# A nanobody interface with an MSP domain-containing protein

The target is an MSP domain-containing protein from Thermoprotei.

Target sequence: MGVPEISIERTRSGIRITNRSRDRVRIISVSLSYRYTVASTSSRSDQPYASRIGSEKSSLMRDLDPGSSIDIDFDLPEMLVSAEVVVERGKERHVVSRSFV

Starting nanobody, numbered sequentially along the chain: QLQLQESGPGLVKPSETLSLTCTVSGGPVVGLFSALSWIRQPPGKGLEWIGHIDYSGSTNYNPSLENRVTISVDTSKNQFSLKLSSVTAADTAVYYCARGLPDLLRQGLASYRGQGTLVTVSS

Folding the sequences together gives this model.
């Protein structure tokens, strides 16, 4: 069996993960990467702000039937850069990734 | 429309415990990728992160304060709290409750922050 078809969409409040395969899967973990801006601490005034990448990972351990979706909230969804979802079907684990940029 | 509001006494005597509560309205108190935090600003100084508690109940405290700090969540009341023991005049500050991403909170960057409440430590 190949990688199960899982879609990951950015929503107004976070992301939506949809199981588009014909099999029940288990969502093991979700990792979100995001970009944010901080004021520069440099004494050089030509760089007033710095851009950084952060990430947060959470274990979910949620079964998801064929055709079903789960919504996951994120406080600043417009800052999301990418998502990585680990799913399990049977005895095999798969990584599904999506870039939002 | 999620909002945070601090409550508690504005005056605390030295050696006693400072106790504050933050009420969260407009949504659940904590989400899967968020943490609840306390920060403070002493008069004339910058913001100091006190600590935070995440969705799992795991706490992280500023090492300079960790032996005196307890942060806890009451999901049934949609509240979280700060207890800071053995206070001195150095603990006089404006205290803010906040919510945001754990890594950003440690840098003083919150998604949501209360208006702040002044706590004075004085005899």

All structures and outcomes described here are computed predictions, plausible but not confirmed by measurement.

## CDR3 and the target's acidic residues

The first candidate changes Arg99 to Phe in the binder's CDR3 loop, and its predicted binding is inferior to that of its parent, the starting design. Arg99 forms a salt bridge with target Asp75, whereas the uncharged ring only grazes that residue. Binder Leu101 gains contacts with target Asp75 and Leu76, and binder Tyr112 loses touch with Asp75. The rearrangement apparently does not make up for the lost charge pair, and Arg99 stays.

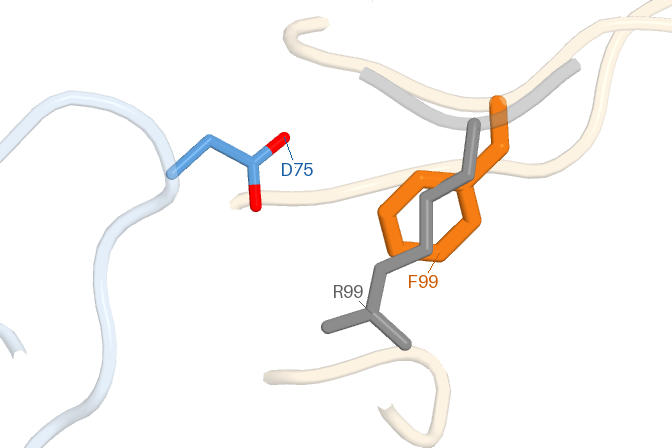
Arg99 to Phe beside target Asp75, with the old side chain in gray, the new one in orange and the target in blue. Each close-up shows one of several predicted models, with close polar atoms joined by dashes; only those that persist from model to model count as bonds in the text.

Changing Asp103 to Leu, also in CDR3, is expected to strengthen the complex. The binder's backbone here hydrogen-bonds to target Glu56, which brings the aspartate close to another negative charge. Leucine keeps the backbone bond and removes the charge, and binder Ser111 gains a hydrogen bond to target Asp75. Relief of repulsion is the likely explanation. This candidate becomes the parent.

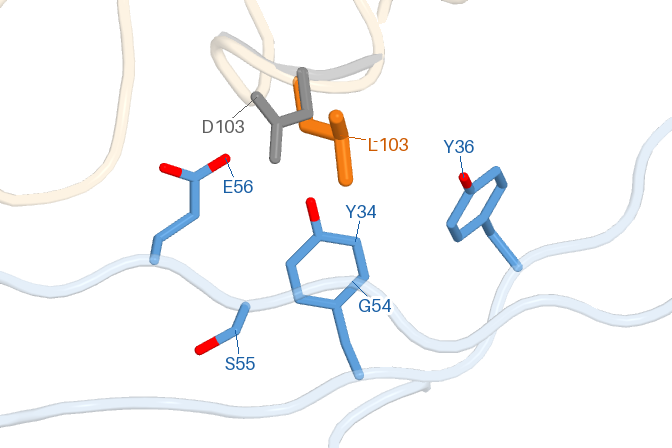
Asp103 to Leu, with target Tyr34, Tyr36, Gly54, Ser55 and Glu56.

The Tyr112 to Val variant probably binds about as well as the parent, according to the model. At the end of CDR3, the tyrosine rests against target Asp75, while the shorter valine makes no lasting contact with the target. The ring's contact therefore seems to contribute little. The parent is retained.

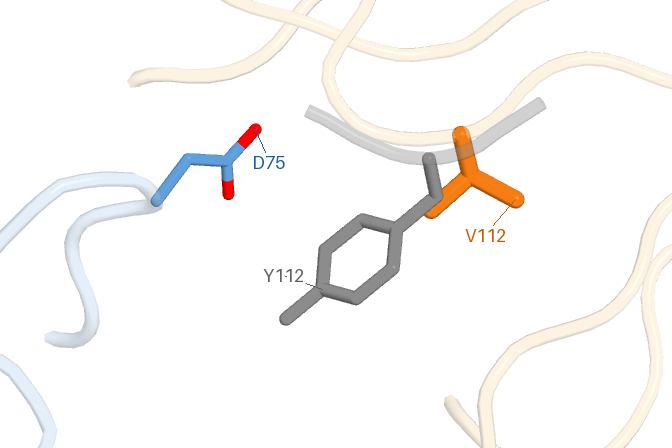
Tyr112 to Val, with target Asp75.

In terms of predicted binding, Pro102 to Asn makes the binder inferior to the parent. This CDR3 proline lies against target Glu56, which asparagine hardly reaches. New contacts appear elsewhere, including a salt bridge from binder Arg99 to target Asp73, but binder Gln107 loses its hydrogen bond to target Tyr36. Proline restricts the backbone and may hold the loop in a shape that suits this surface, so it stays.

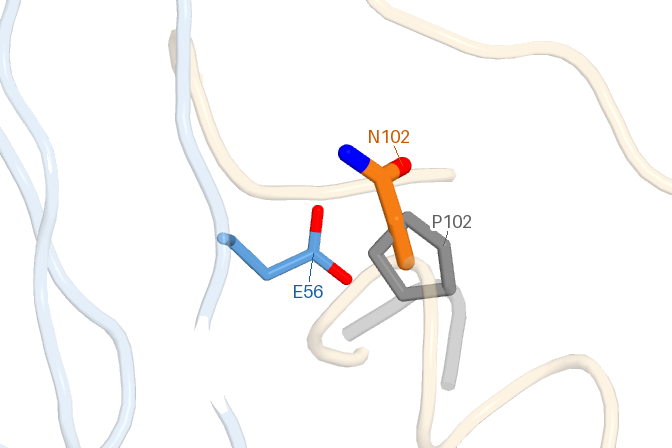
Pro102 to Asn, with target Glu56.

## The middle and flanks of CDR3

Changing binder Leu104 to Tyr is expected to weaken the complex greatly. Leucine sits against target Tyr34 and Tyr36. Tyrosine keeps those partners, reaches target Leu76 and hydrogen-bonds to the backbone of target Arg35. However, the hydrogen bonds from binder Leu103 to target Glu56 and from binder Gln107 to target Tyr36 disappear. The larger ring seems to gain its contacts by displacing the surrounding loop, and the change is dropped.

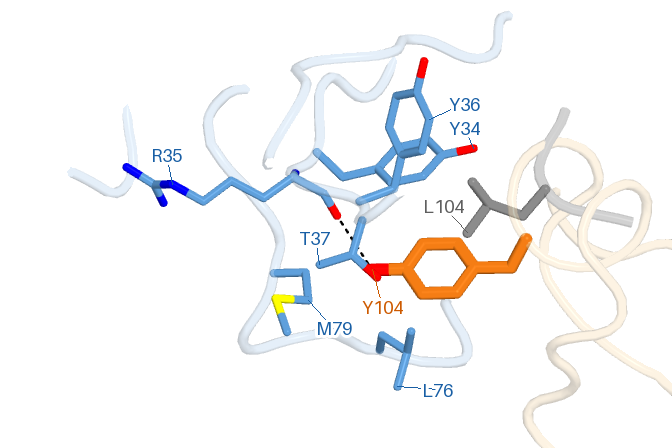
Leu104 to Tyr among target Tyr34, Arg35, Tyr36 and Leu76.

The Arg99 to Asn variant is predicted to bind far worse. In the parent, arginine both lies along target Asp75 and pairs with its charge. Asparagine is polar but short and neutral, and it keeps no stable hold on the target. Binder Ser111 also loses its packing against Asp75. Polarity without reach or positive charge appears insufficient, and arginine remains.

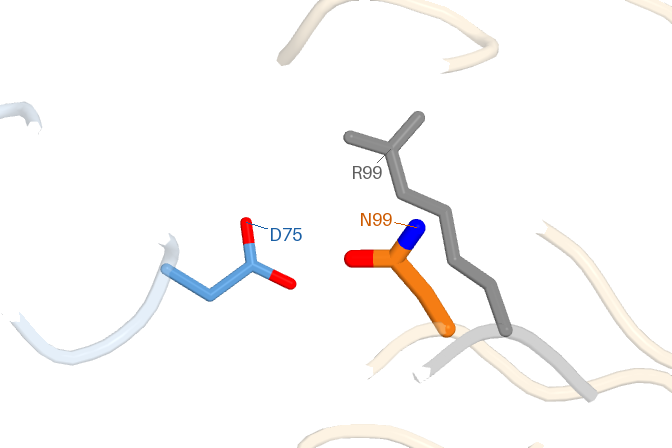
Arg99 to Asn, with target Asp75.

For modelled binding, Ser111 to His leaves the binder on par with the parent. Serine touches target Asp75 and hydrogen-bonds to it. Histidine gives up that bond but spreads across target Asp75 and Leu76. The added surface may roughly balance the lost polar contact, and the parent keeps its serine.

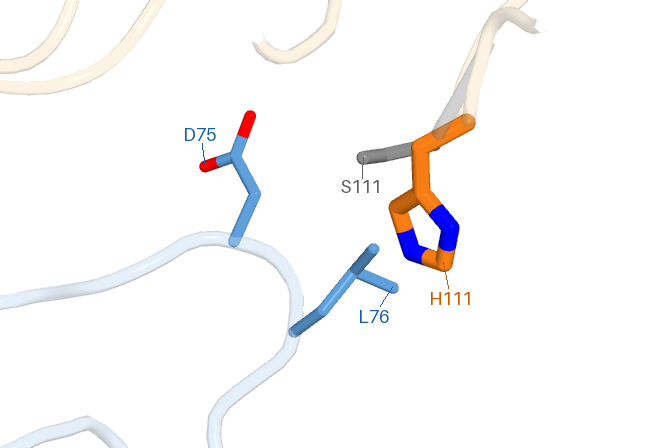
Ser111 to His beside target Asp75 and Leu76.

Changing Pro102 to Tyr is expected to give a much weaker complex. Despite its size, tyrosine only brushes target Glu56, where proline sits closely, and the hydrogen bond between binder Gln107 and target Tyr36 is again lost. A small amide and a large ring thus produce the same losses, which suggests a need for proline's backbone geometry. The parent stands.

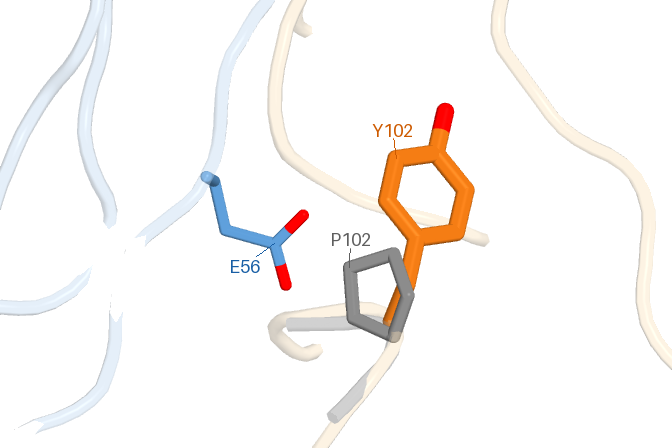
Pro102 to Tyr, with target Glu56.

The Gly100 to Leu variant binds far worse in the model. Both residues make only glancing contact with target Asp75, so the contacts do not explain the result. Glycine fits tight spaces and adopts backbone angles that other residues disfavor, and either property could matter in this part of CDR3. Gly100 is kept.

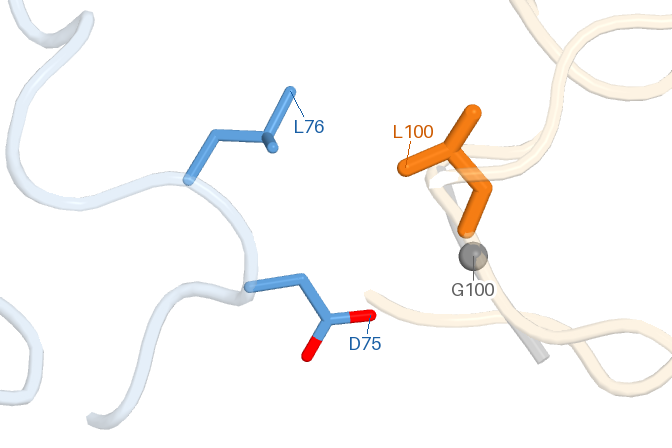
Gly100 to Leu near target Asp75 and Leu76.

## The CDR1 contact patch and nearby charges

In terms of predicted binding, Phe33 to Ile in CDR1 makes the binder far inferior to the parent. The phenylalanine ring nestles among the target's nonpolar Val30, Leu32, Ile72 and Phe74, alongside the strand from Glu56 to Ser58. With isoleucine, the binder cannot be placed reliably, so its new contacts are unknown. Presumably a smaller, branched side chain cannot fill the space of the flat ring, although both are hydrophobic. Phe33 stays.

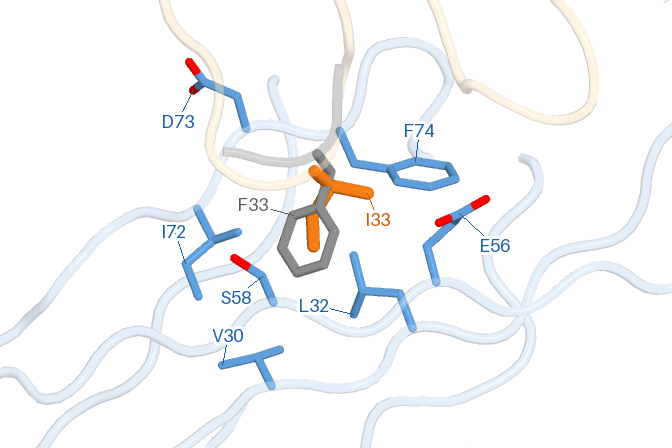
Phe33 to Ile, with target Val30, Leu32, Glu56, Ser58, Ile72 and Phe74.

Changing Arg99 to Glu in CDR3 is expected to weaken the complex severely. The salt bridge to target Asp75 gives way to a close approach of negative charges, and the binder shifts on the target. Aromatic, neutral polar and acidic replacements all fall below arginine, which points to the charge pair as this position's main contribution. The change is not kept.

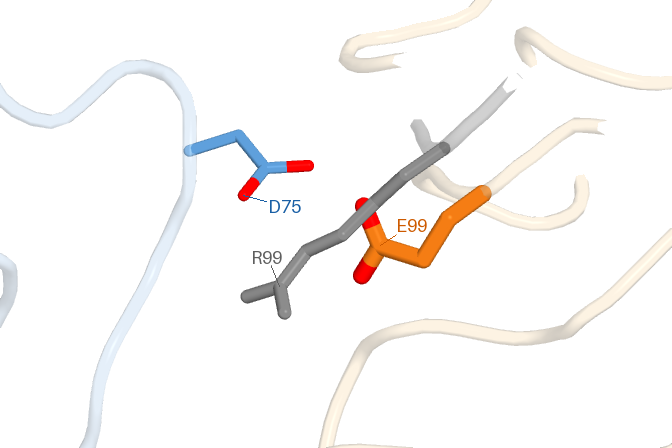
Arg99 to Glu, with target Asp75.

The Pro102 to Arg variant is predicted to bind worse. Arginine preserves the contact with target Glu56 and adds a salt bridge to it, while binder Leu109 comes to rest on target Tyr36. Yet binder Gln107 loses its hydrogen bond to Tyr36, as it does with asparagine and tyrosine at position 102. Even a complementary charge seems not to repay the loss of proline's loop shape, so Pro102 remains.

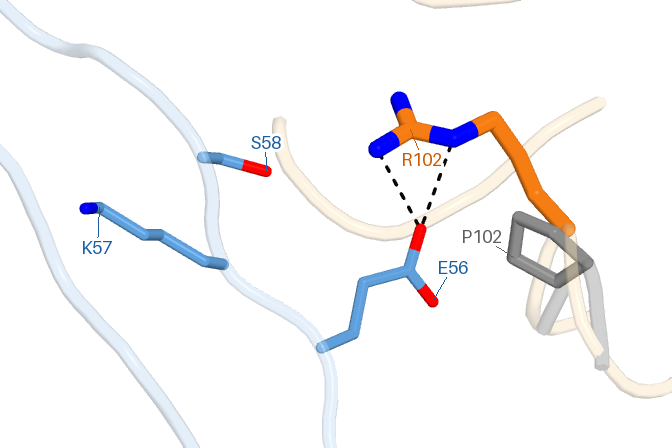
Pro102 to Arg beside target Glu56, Lys57 and Ser58.

## Around target Tyr34 and Tyr36

For computed binding, Leu101 to Pro in CDR3 makes the binder superior to the parent. Proline keeps leucine's contacts with target Tyr34 and Phe74 and also meets target Glu56. Binder Leu109 gains contact with target Tyr36, although binder Leu32 parts from target Ile72 and binder Ser111 loses its hydrogen bond to target Asp75. Proline rings often sit well against aromatic side chains, and consecutive prolines may steady the loop in its bound shape. This candidate, which also carries Leu103, becomes the parent.

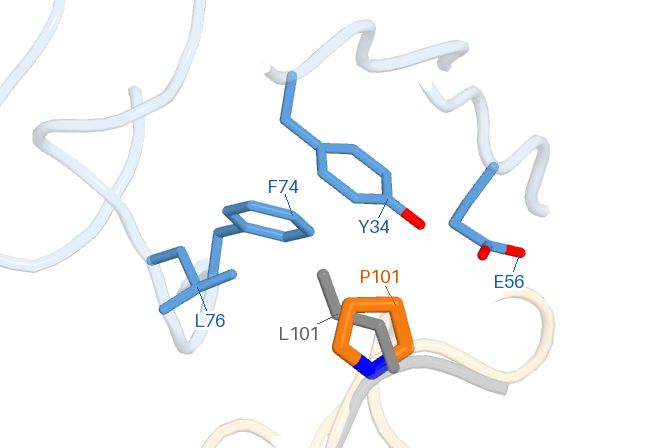
Leu101 to Pro among target Tyr34, Glu56, Phe74 and Leu76.

Changing binder Leu103 to Pro is expected to weaken the complex greatly. In this parent, leucine lies against target Tyr36 and Gly54 while its backbone hydrogen-bonds to target Glu56. Proline retains only the Tyr36 contact, and binder Pro101, Leu104 and Gln107 lose contacts too. Proline has no amide hydrogen to donate, which probably breaks the backbone bond and unsettles the neighboring residues. Leu103 is retained.

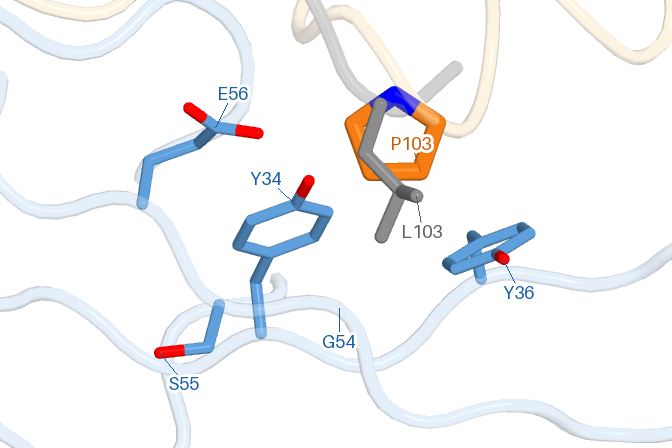
Leu103 to Pro, with target Tyr34, Tyr36, Gly54, Ser55 and Glu56.

The Leu103 to Ile variant binds about equally in the model. Isoleucine preserves the backbone bond to target Glu56 and the contacts with target Tyr36 and Gly54, adding some packing against Glu56. Either branching pattern appears acceptable when the side chain is uncharged and the backbone bond survives. The parent is unchanged.

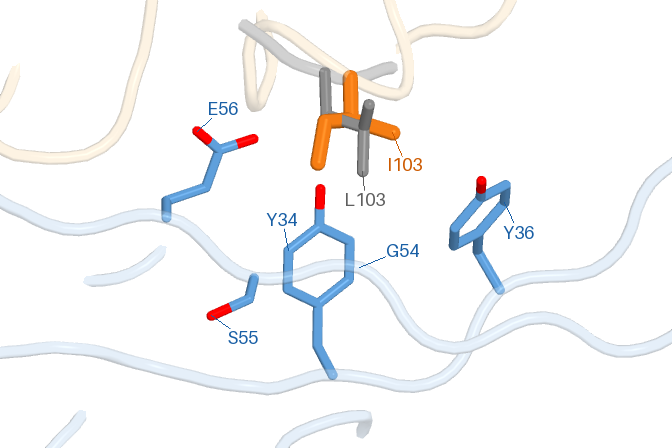
Leu103 to Ile, with target Tyr34, Tyr36, Gly54, Ser55 and Glu56.

In terms of predicted binding, Leu109 to Gln in CDR3 puts the binder level with the parent. Leucine leans on target Tyr36, whereas glutamine hydrogen-bonds to the backbone of target Thr37. Binder Gln107 meanwhile loses its bond to Tyr36. The gain and the losses seem to cancel, and Leu109 stays.

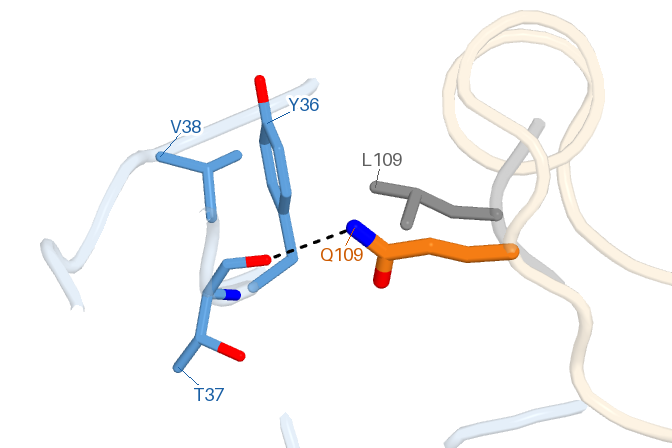
Leu109 to Gln beside target Tyr36, Thr37 and Val38.

## The base of CDR1

Changing binder Leu36 to Ala is expected to strengthen the complex. Neither side chain makes sustained contact with the target, so direct contacts do not account for the gain. Nearby, however, binder Ser34 acquires a hydrogen bond to target Asp75. The smaller residue may let CDR1 settle more favorably, and the change is carried forward.

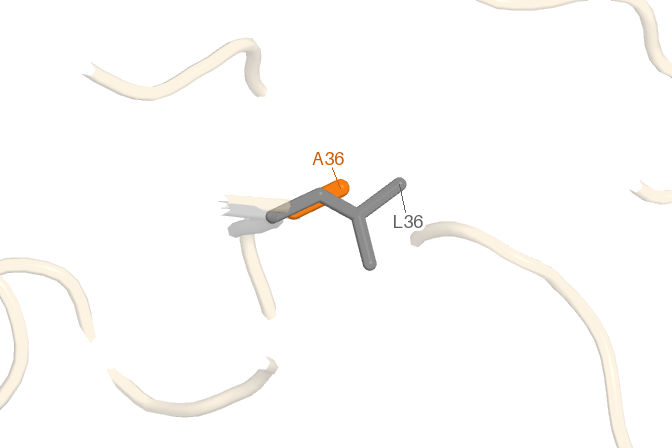
Leu36 to Ala in the binder, with no target residue close enough to be drawn.

## The interface as a whole

The best design of the series combines Asp103 to Leu, Leu101 to Pro and Leu36 to Ala. It is predicted to bind far better than the starting nanobody, and its interface is modelled with confidence.

Final sequence: QLQLQESGPGLVKPSETLSLTCTVSGGPVVGLFSAASWIRQPPGKGLEWIGHIDYSGSTNYNPSLENRVTISVDTSKNQFSLKLSSVTAADTAVYYCARGPPLLLRQGLASYRGQGTLVTVSS

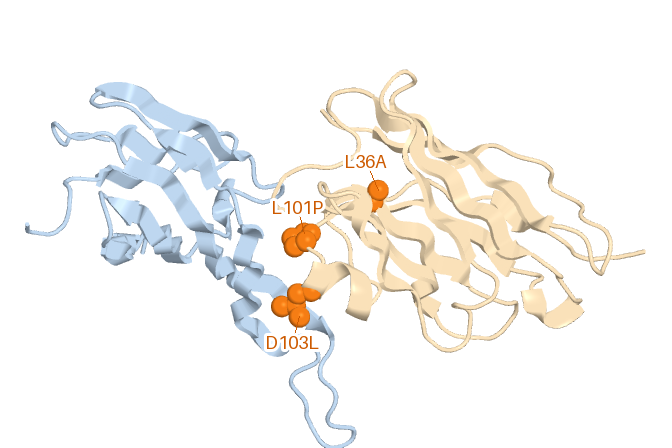
The whole final complex, with the target in pale blue, the binder in pale orange and the side chains that differ from the start as orange spheres.

The predictions favor a binder anchored by an aromatic ring and a charge pair. Binder Phe33 fills the nonpolar patch around target Val30, Leu32, Ile72 and Phe74, where isoleucine is no substitute. Binder Arg99 supplies a long, positive side chain for target Asp75, which also takes hydrogen bonds from binder Ser34 and Ser111 in the final design.

In the binder's CDR3, they favor glycine at 100 and prolines at 101 and 102, probably for the shape these give the loop. Position 103 suits leucine or isoleucine, with a backbone free to bond to target Glu56, and position 104 suits leucine against target Tyr34 and Tyr36. Binder positions 109, 111 and 112 each tolerate the replacement tried, and alanine is preferred to leucine at binder position 36, away from the contact surface.

The predictions disfavor acidic side chains facing target Glu56 or Asp75, extra bulk at binder positions 100 and 104, replacement of Pro102, and proline at 103. On this target, a new side-chain contact is not expected to help if it disturbs the fit of the surrounding loop.